The starting design is a 67-residue minibinder that lays its second and third helices against FlgN, a protein from Desulfitobacterium.

Target sequence: MSGLAEEISATKHFLETLNTIEGEWGSWVDELNMIEQETQDLLHEIELTKFDVQRGYRLCKELRETRQRRRKLKEKMEILKTLKEFTESNKQLKISLYKALNTMQRTEEHQGQRMYTPRIRTDITLAERGGAG

Starting binder sequence: LEELFERFAEIMDADDDDDEDDEDLEDELIEIIVALGYEYEKNGGPDDPAVRALGRMARAVMKKLLS

Structure prediction before any mutation:
């Protein structure tokens, strides 16, 4: 196996990560807003229904789950915000990385497809060039 | 069990004075109520005075989160 496949794969995964953050950020904000509305719905249920111990306990279990989902999402977004802001301040970087990745892949492809027809040593047959090491 | 009631009171007393909106303390209050509710389901019945105290605690936490 070519050792360079790892480098190309790492470059692809980084670009995929940047795309995911850009594409999903709005939906993560929307999800936080929905979780906050769910929290308000749960809290206001005590004003709209007769409150007893069993219902209070159940509502607290639902609140626990809702707040855990909110915390998990907020913590993820806090970590990824730095990368999001970096990417937004450096839009040319992503474009340049895509161009570099394409060049890396084409170079690998051309190296594997190199063909030569012998002119003197016609007894030499050139097979498809693999990534042999 | 008694440690959970003491911790609940400790959080409610300190938090009121410092205007602390610490999400971690609010989550700890919720965890205490869930833990006490689980113990009630295991060991007590609906007429137990501890069950009535749990109901008041749950209401207090919810009102605190609304404010």
């Amino acid at each position: 196996m070519s050792g360079l496949a790892e480098e190309i794969s790492a470059t692809k995964h980084f670009l995929e990560t940047l795309n995911t953050i850009e594409g999903e950020w709005g939906s993560w904000v929307d999800e936080l807003n929905m979780i906050e509305q769910e929290t308000q719905d749960l809290l206001h249920e005590i004003e709209l229904t007769k409150f007893d111990v069993q219902r209070g306990y159940r509502l607290c279990k639902e609140l626990r789950e809702t707040r855990q989902r909110r915390r998990k999402l907020k913590e993820k977004m806090e970590i990824l915000k730095t990368l999001k802001e970096f990417t937004e301040s450096n839009k040319q970087l992503k474009i340049s990385l895509y161009k570099a990745l394409n060049t890396m892949q084409r170079t690998e492809e051309h190296q594997g497809q190199r063909m030569y027809t012998p002119r003197i040593r016609t007894d030499i047959t050139l097979a498809e060039r693999g990534g042999a090491g | 069990l008694e440690e959970l009631f003491e911790r609940f009171a400790e959080i409610m007393d300190a938090d009121d004075d410092d205007d602390e909106d610490d999400e971690d303390l609010e989550d700890e209050l919720i965890e205490i109520i869930v833990a006490l509710g689980y113990e009630y389901e295991k060991n007590g019945g609906p007429d137990d005075p501890a069950v009535r105290a749990l109901g008041r605690m749950a209401r207090a936490v919810m009102k605190k989160l609304l404010s």

On the binder's second helix, Glu23, Glu26, Asp27 and Glu31 form salt bridges along the target's basic strip of Arg64, Arg67, Arg70 and Lys74, while binder Ile30, Ile33 and Val34 pack around target Cys60 to Arg64. The third helix covers target Leu43, Ile46, Phe51 and Val53.

All structures and binding outcomes here come from computation, not experiment. Each candidate is compared with the parent sequence, the best design so far.

## Positions 23 and 41

Binder Glu23 pairs with target Arg70 and Lys74, and binder Glu41 rests on target Tyr57. What happens on changing glutamate 23 to leucine and glutamate 41 to isoleucine?

Predicted affinity is far lower, and no reliable pose emerges. Leucine cannot form salt bridges, a plausible cost, though either mutation could be responsible.

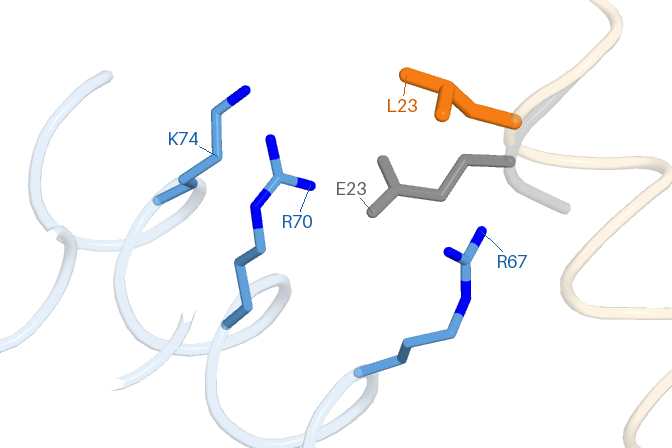
Glutamate 23 to leucine near target Arg67, Arg70 and Lys74, with the old side chain gray, the new one orange and target residues blue. In every panel, a dashed line is a polar contact in that particular model; the text counts only contacts that most of the models share.

## Positions 26 and 55

What about glutamate 26 to aspartate, shortening a salt-bridge partner of target Arg67, with glycine 55 to arginine, where the binder grazes target Phe51 and Val53?

Modelled affinity drops sharply, leaving the binder's placement uncertain. Aspartate keeps the charge but may lack the reach, although its effect is not isolated.

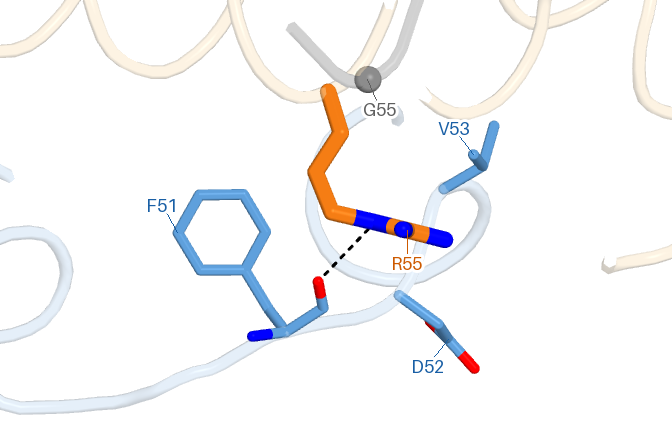
Glycine 55 to arginine beside target Phe51, Asp52 and Val53.

## Positions 37 and 38

Target Tyr57 lightly touches binder Gly37 and shares a backbone hydrogen bond with binder Tyr38. How do glycine 37 to valine and tyrosine 38 to leucine fare?

They give much lower predicted affinity and no dependable pose. Valine may crowd the target's ring, or leucine may poorly replace an aromatic neighbour.

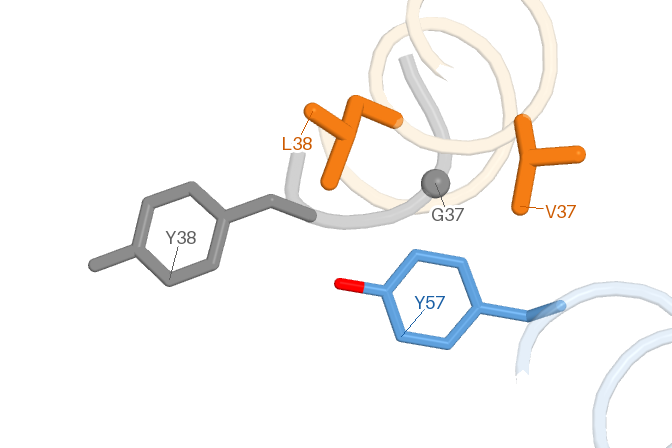
Glycine 37 to valine and tyrosine 38 to leucine beside target Tyr57.

## Positions 31 and 33

Binder Glu31 forms a salt bridge with target Arg64, and binder Ile33 lies against target Cys60. What follows from glutamate 31 to valine and isoleucine 33 to phenylalanine?

Computed affinity falls steeply. Without a trustworthy pose, the lost charge and the bulkier ring both remain suspects.

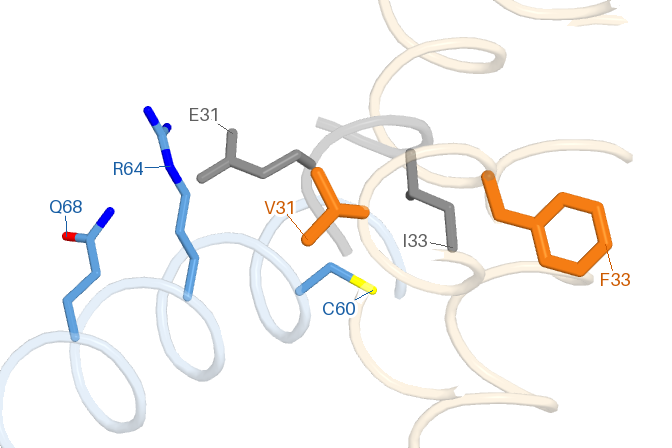
Glutamate 31 to valine and isoleucine 33 to phenylalanine, overlaid on the parent's pose near target Cys60 and Arg64.

## Positions 26 and 34

Binder Glu26 pairs with target Arg67, while binder Val34 nestles against target Lys61 and Arg64. What if both shrink, glutamate 26 to aspartate and valine 34 to alanine?

Expected affinity is far lower, with no settled pose. Aspartate 26 now appears in two losses, suggesting that length matters, though alanine may also weaken packing.

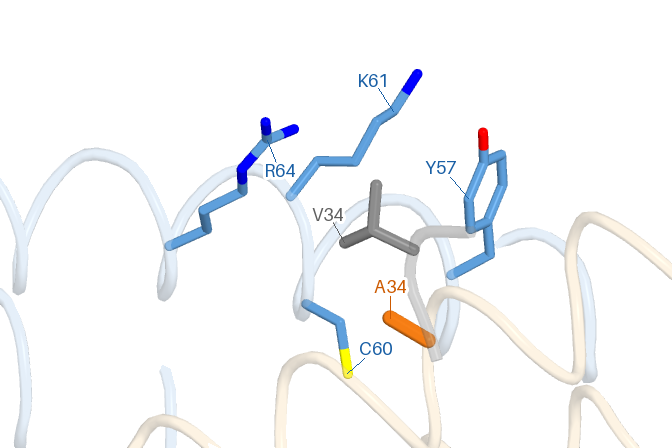
Valine 34 to alanine, overlaid on the parent's pose near target Cys60, Lys61 and Arg64.

## Positions 33, 51 and 65

Consider isoleucine 33 to leucine, valine 51 to alanine and leucine 65 to glutamate, at sites touching target Cys60, Val53 and Leu43 respectively. Which way does the prediction move?

It moves to much lower affinity, and the binder cannot be placed confidently. Reshaping, trimming and charging nonpolar contacts together probably disrupts packing.

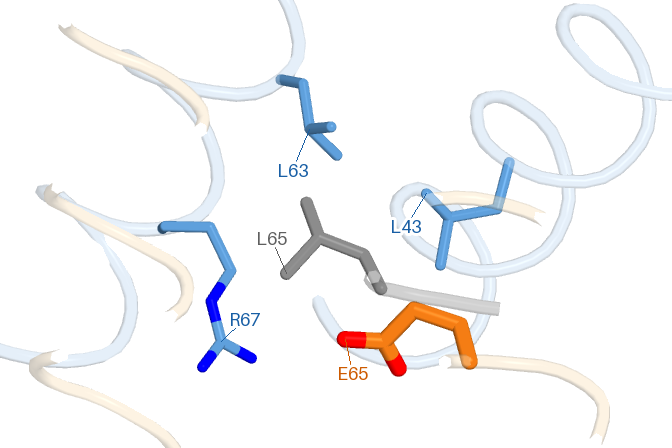
Leucine 65 to glutamate near target Leu43, Leu63 and Arg67.

## Positions 21 and 54

Neither Asp21, in a binder loop, nor Leu54, on its third helix, steadily touches the target. What comes of aspartate 21 to proline and leucine 54 to phenylalanine?

Predicted affinity is higher, and this candidate becomes the parent sequence. The new ring reaches target Val53 and Gly56, and binder Ile30 gains contact with target Arg67. The target's glycine probably leaves room for a ring, though the proline, still without steady contact, could help indirectly.

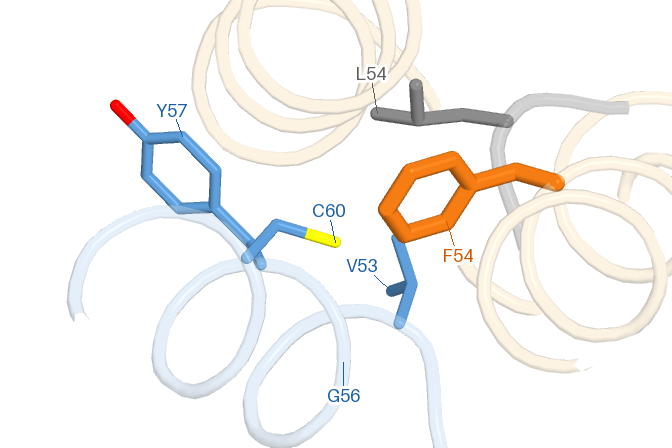
Leucine 54 to phenylalanine near target Val53, Gly56, Tyr57 and Cys60.

## Positions 41 and 63

Binder Glu41 leans on target Tyr57, and binder Lys63 only brushes target Glu47. What do glutamate 41 to leucine and lysine 63 to arginine do?

They raise computed affinity, and both are kept. Leucine packs against target Val53, Gln54 and Tyr57, while arginine forms a salt bridge with target Glu47. Broader packing, the charge pair or both may explain the gain.

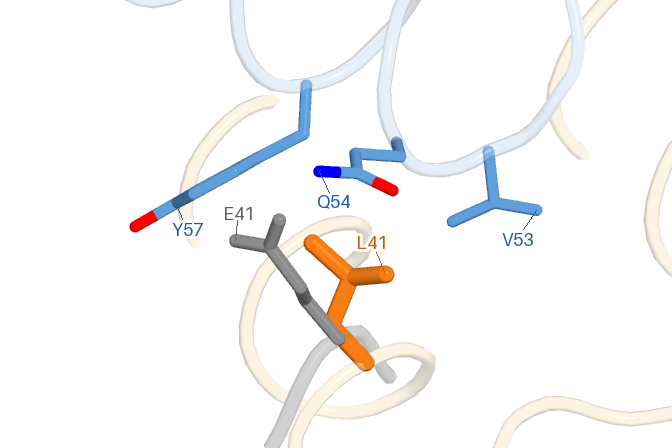
Glutamate 41 to leucine beside target Val53, Gln54 and Tyr57.

## Positions 31, 65 and 66

Binder Glu31 pairs with target Arg64. Binder Leu65 and Leu66 cover target Leu43, and the latter also meets target His44. How about glutamate 31 to aspartate, leucine 65 to aspartate and leucine 66 to isoleucine?

Modelled affinity is far lower, with no credible pose. An acid at binder position 65 again accompanies a loss, perhaps because it faces nonpolar surface.

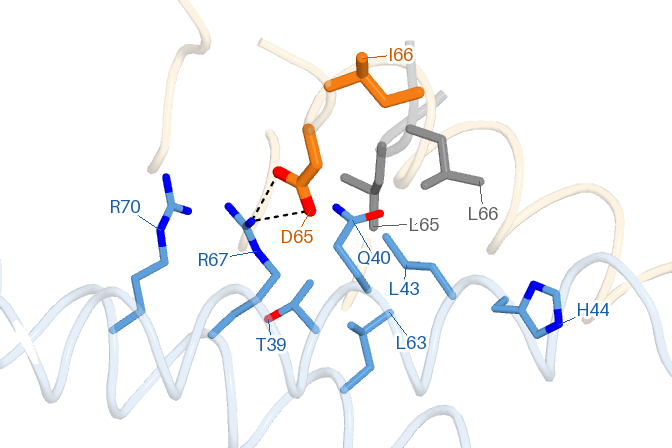
Leucine 65 to aspartate and leucine 66 to isoleucine near target Leu43, His44 and Leu63.

## Positions 30, 31 and 63

Binder Ile30 sits among target Leu63, Arg64 and Arg67, while binder Glu31 and Arg63 pair with target Arg64 and Glu47 respectively. What would you expect from isoleucine 30 to tyrosine, glutamate 31 to tryptophan and arginine 63 to lysine?

Predicted affinity plunges, and the pose is unresolved. Adjacent large rings may overcrowd the interface, and tryptophan forfeits a salt bridge.

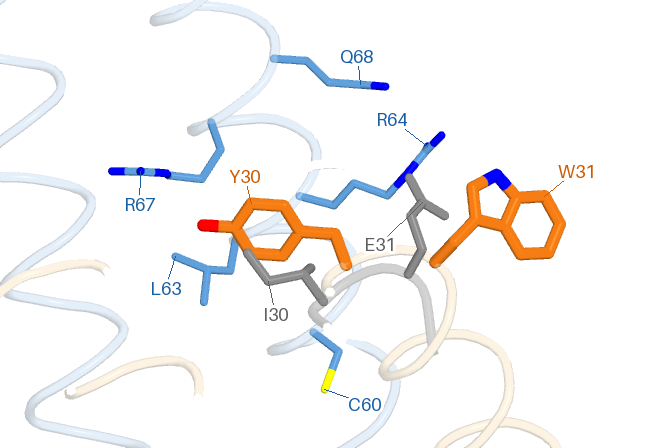
Isoleucine 30 to tyrosine and glutamate 31 to tryptophan near target Leu63, Arg64 and Arg67.

## Positions 51 and 65

Binder Val51 touches target Asp52 and Val53, and binder Leu65 meets target Leu43. Where do valine 51 to methionine and leucine 65 to tyrosine lead?

They lead to much lower expected affinity. Either side chain could be too large, but there is no reliable pose to confirm it.

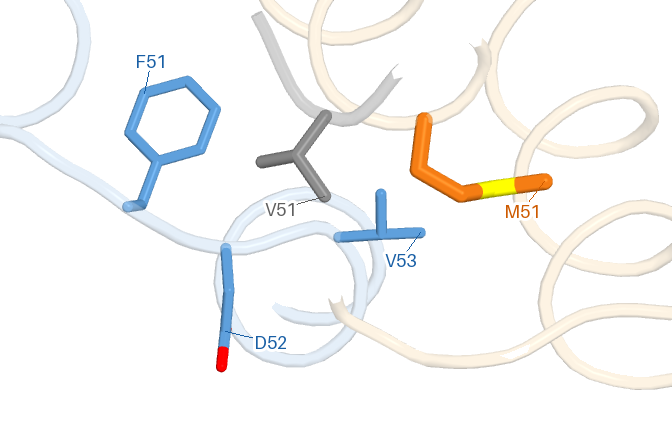
Valine 51 to methionine beside target Phe51, Asp52 and Val53.

## Positions 27, 55 and 66

Binder Asp27 pairs with target Arg67 and Arg71, binder Gly55 skims target Phe51, and binder Leu66 contacts target Leu43 and His44. What results from aspartate 27 to tyrosine, glycine 55 to phenylalanine and leucine 66 to phenylalanine?

Computed affinity is far lower, without a convincing pose. Lost charge pairing is a likely contributor, possibly compounded by bulk.

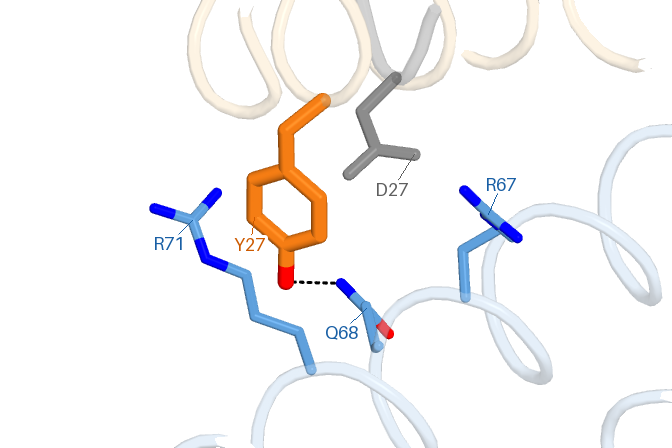
Aspartate 27 to tyrosine near target Arg67, Gln68 and Arg71.

## Positions 40 and 65

Binder Tyr40 hardly reaches target Val53, and binder Leu65 rests on target Leu43. How do tyrosine 40 to leucine and leucine 65 to isoleucine compare?

Modelled affinity is higher, so both enter the parent sequence. Leucine 40 stays peripheral, while isoleucine packs against target Leu63 instead. Binder Phe54 gains target Cys60 and binder Leu66 gains target Gln40, although binder Arg59 loses a hydrogen bond to the target's Thr49 backbone. The third helix may be seated better.

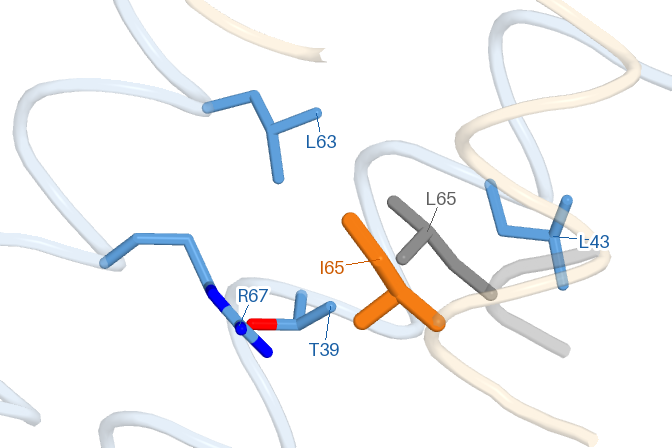
Leucine 65 to isoleucine near target Leu43, Leu63 and Arg67.

## Positions 27 and 63

Salt bridges link binder Asp27 to target Arg67 and Arg71, and binder Arg63 to target Glu47. What happens with aspartate 27 to isoleucine and arginine 63 to lysine?

Predicted affinity is much lower. Isoleucine packs against target Arg67, Gln68 and Arg71, lysine finds no steady partner, and binder Phe54 leaves target Cys60. The new packing apparently cannot repay the lost salt bridges.

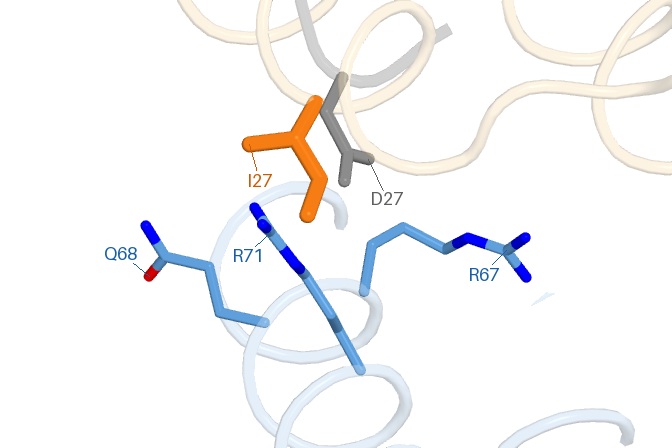
Aspartate 27 to isoleucine beside target Arg67, Gln68 and Arg71.

## Positions 26 and 40

Binder Glu26 pairs with target Arg67, and binder Leu40 grazes target Val53. What of glutamate 26 to tyrosine and leucine 40 to tyrosine?

Expected affinity falls a long way. Both tyrosines merely brush those partners, binder Glu23 trades target Lys74 for Arg67, and binder Phe54 and Ile65 lose target Cys60 and Leu63 respectively. The missing acid probably matters, though restoring tyrosine 40 may contribute.

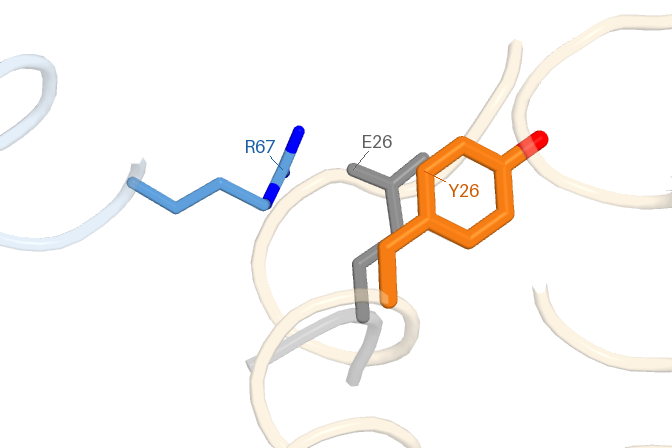
Glutamate 26 to tyrosine beside target Arg67.

## Positions 41 and 59

Binder Leu41 covers target Val53, Gln54 and Tyr57. Binder Arg59 lies against target Ile46 and Phe51, hydrogen bonding to the former's backbone. How do leucine 41 to isoleucine and arginine 59 to serine fare?

Computed affinity is far lower, with no clear placement. Serine probably cannot span arginine's reach, and isoleucine's earlier branching may fit poorly.

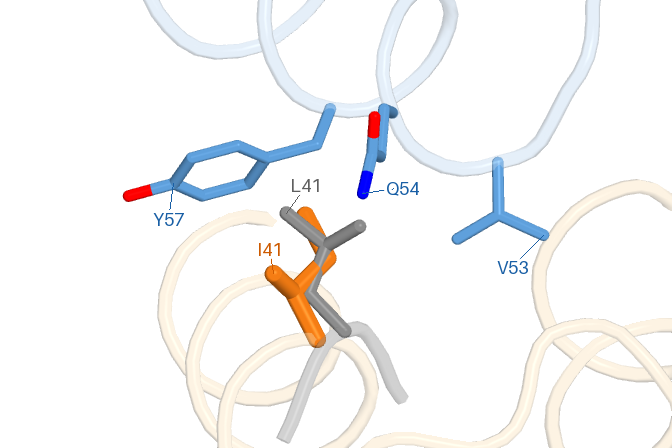
Leucine 41 to isoleucine near target Val53, Gln54 and Tyr57.

## Positions 23, 54 and 62

Binder Glu23 pairs with target Arg70 and Lys74, binder Phe54 covers target Gly56 and Cys60, and binder Met62 contacts target Leu43, Ile46 and Leu63. What follows from glutamate 23 to lysine, phenylalanine 54 to leucine and methionine 62 to tyrosine?

Modelled affinity drops heavily, and no pose is dependable. Charge repulsion, lost ring packing and crowding by tyrosine are all plausible causes.

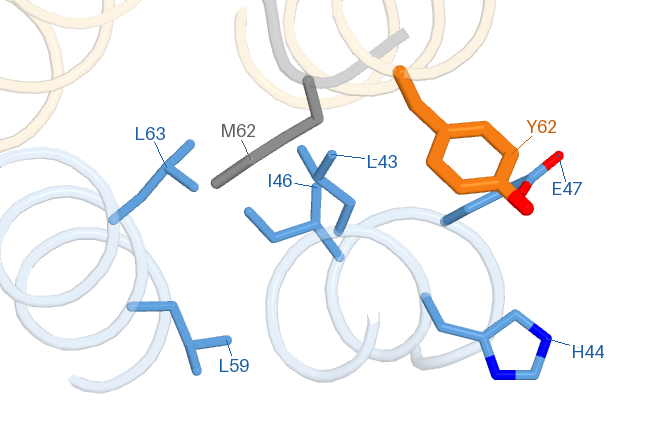
Methionine 62 to tyrosine among target Leu43, Ile46, Leu59 and Leu63.

## Positions 55, 62 and 66

Binder Gly55 skims target Phe51, binder Met62 meets target Leu43, Ile46 and Leu63, and binder Leu66 touches target Thr39, Gln40 and Leu43. What about glycine 55 to arginine, methionine 62 to alanine and leucine 66 to alanine?

Predicted affinity is higher, and all three mutations stay. Arginine lies against target Phe51 and hydrogen bonds to its backbone. Binder Ala62 retains target Leu43 and Ile46, while binder Ala66 scarcely reaches that leucine. Binder Ile65 shifts from target Leu63 to Leu43, and binder Arg63 touches target Glu47 without its salt bridge.

The new hydrogen bond or reduced bulk may help. Arginine 55 lost earlier alongside aspartate 26, which casts further suspicion on that aspartate, though the surrounding sequence differs.

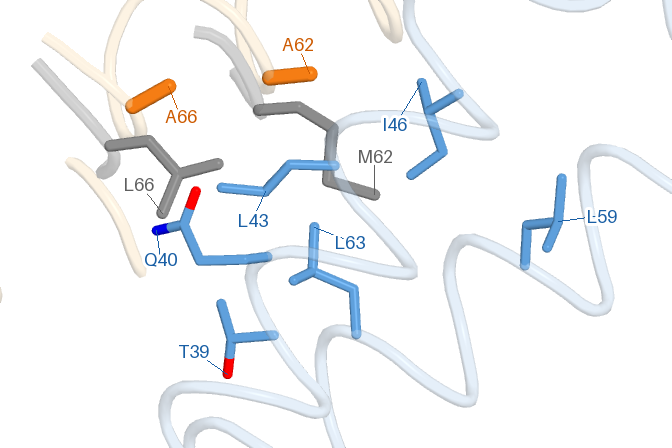
Methionine 62 to alanine and leucine 66 to alanine near target Gln40, Leu43, Ile46 and Leu63.

## What the target wants

That candidate is the best overall, with far higher predicted affinity than the starting design.

Final binder sequence: LEELFERFAEIMDADDDDDEPDEDLEDELIEIIVALGYELLKNGGPDDPAVRAFRRMARAVARKIAS

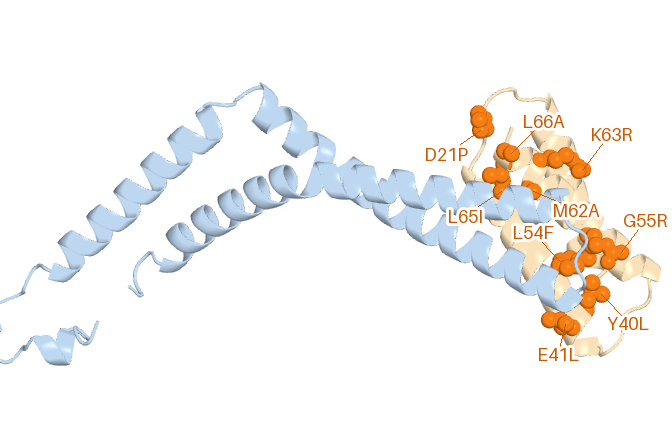
The final complex, with the target pale blue, the binder pale orange and side chains that differ from the start as orange spheres.

The predictions favor acids at binder positions 23, 26, 27 and 31 facing the target's basic strip, joined by binder Asp24 pairing with target Arg71. Beside them, they favor keeping the binder's aliphatic Ile30, Ile33 and Val34, with its Tyr38 and Leu41 against target Tyr57.

On the binder's third helix, they favor phenylalanine 54 over target Gly56 and Cys60, arginines 55 and 59 reaching the target's backbone, and arginine 63 beside target Glu47. Near target Leu43, alanines at binder positions 62 and 66 suffice alongside isoleucine 65.

They disfavor removing, shortening or reversing the interface acids, putting an acid at binder position 65, and adding large rings at binder positions 30, 33, 62, 65 or 66. Because every candidate combines mutations, each single-position preference remains an inference.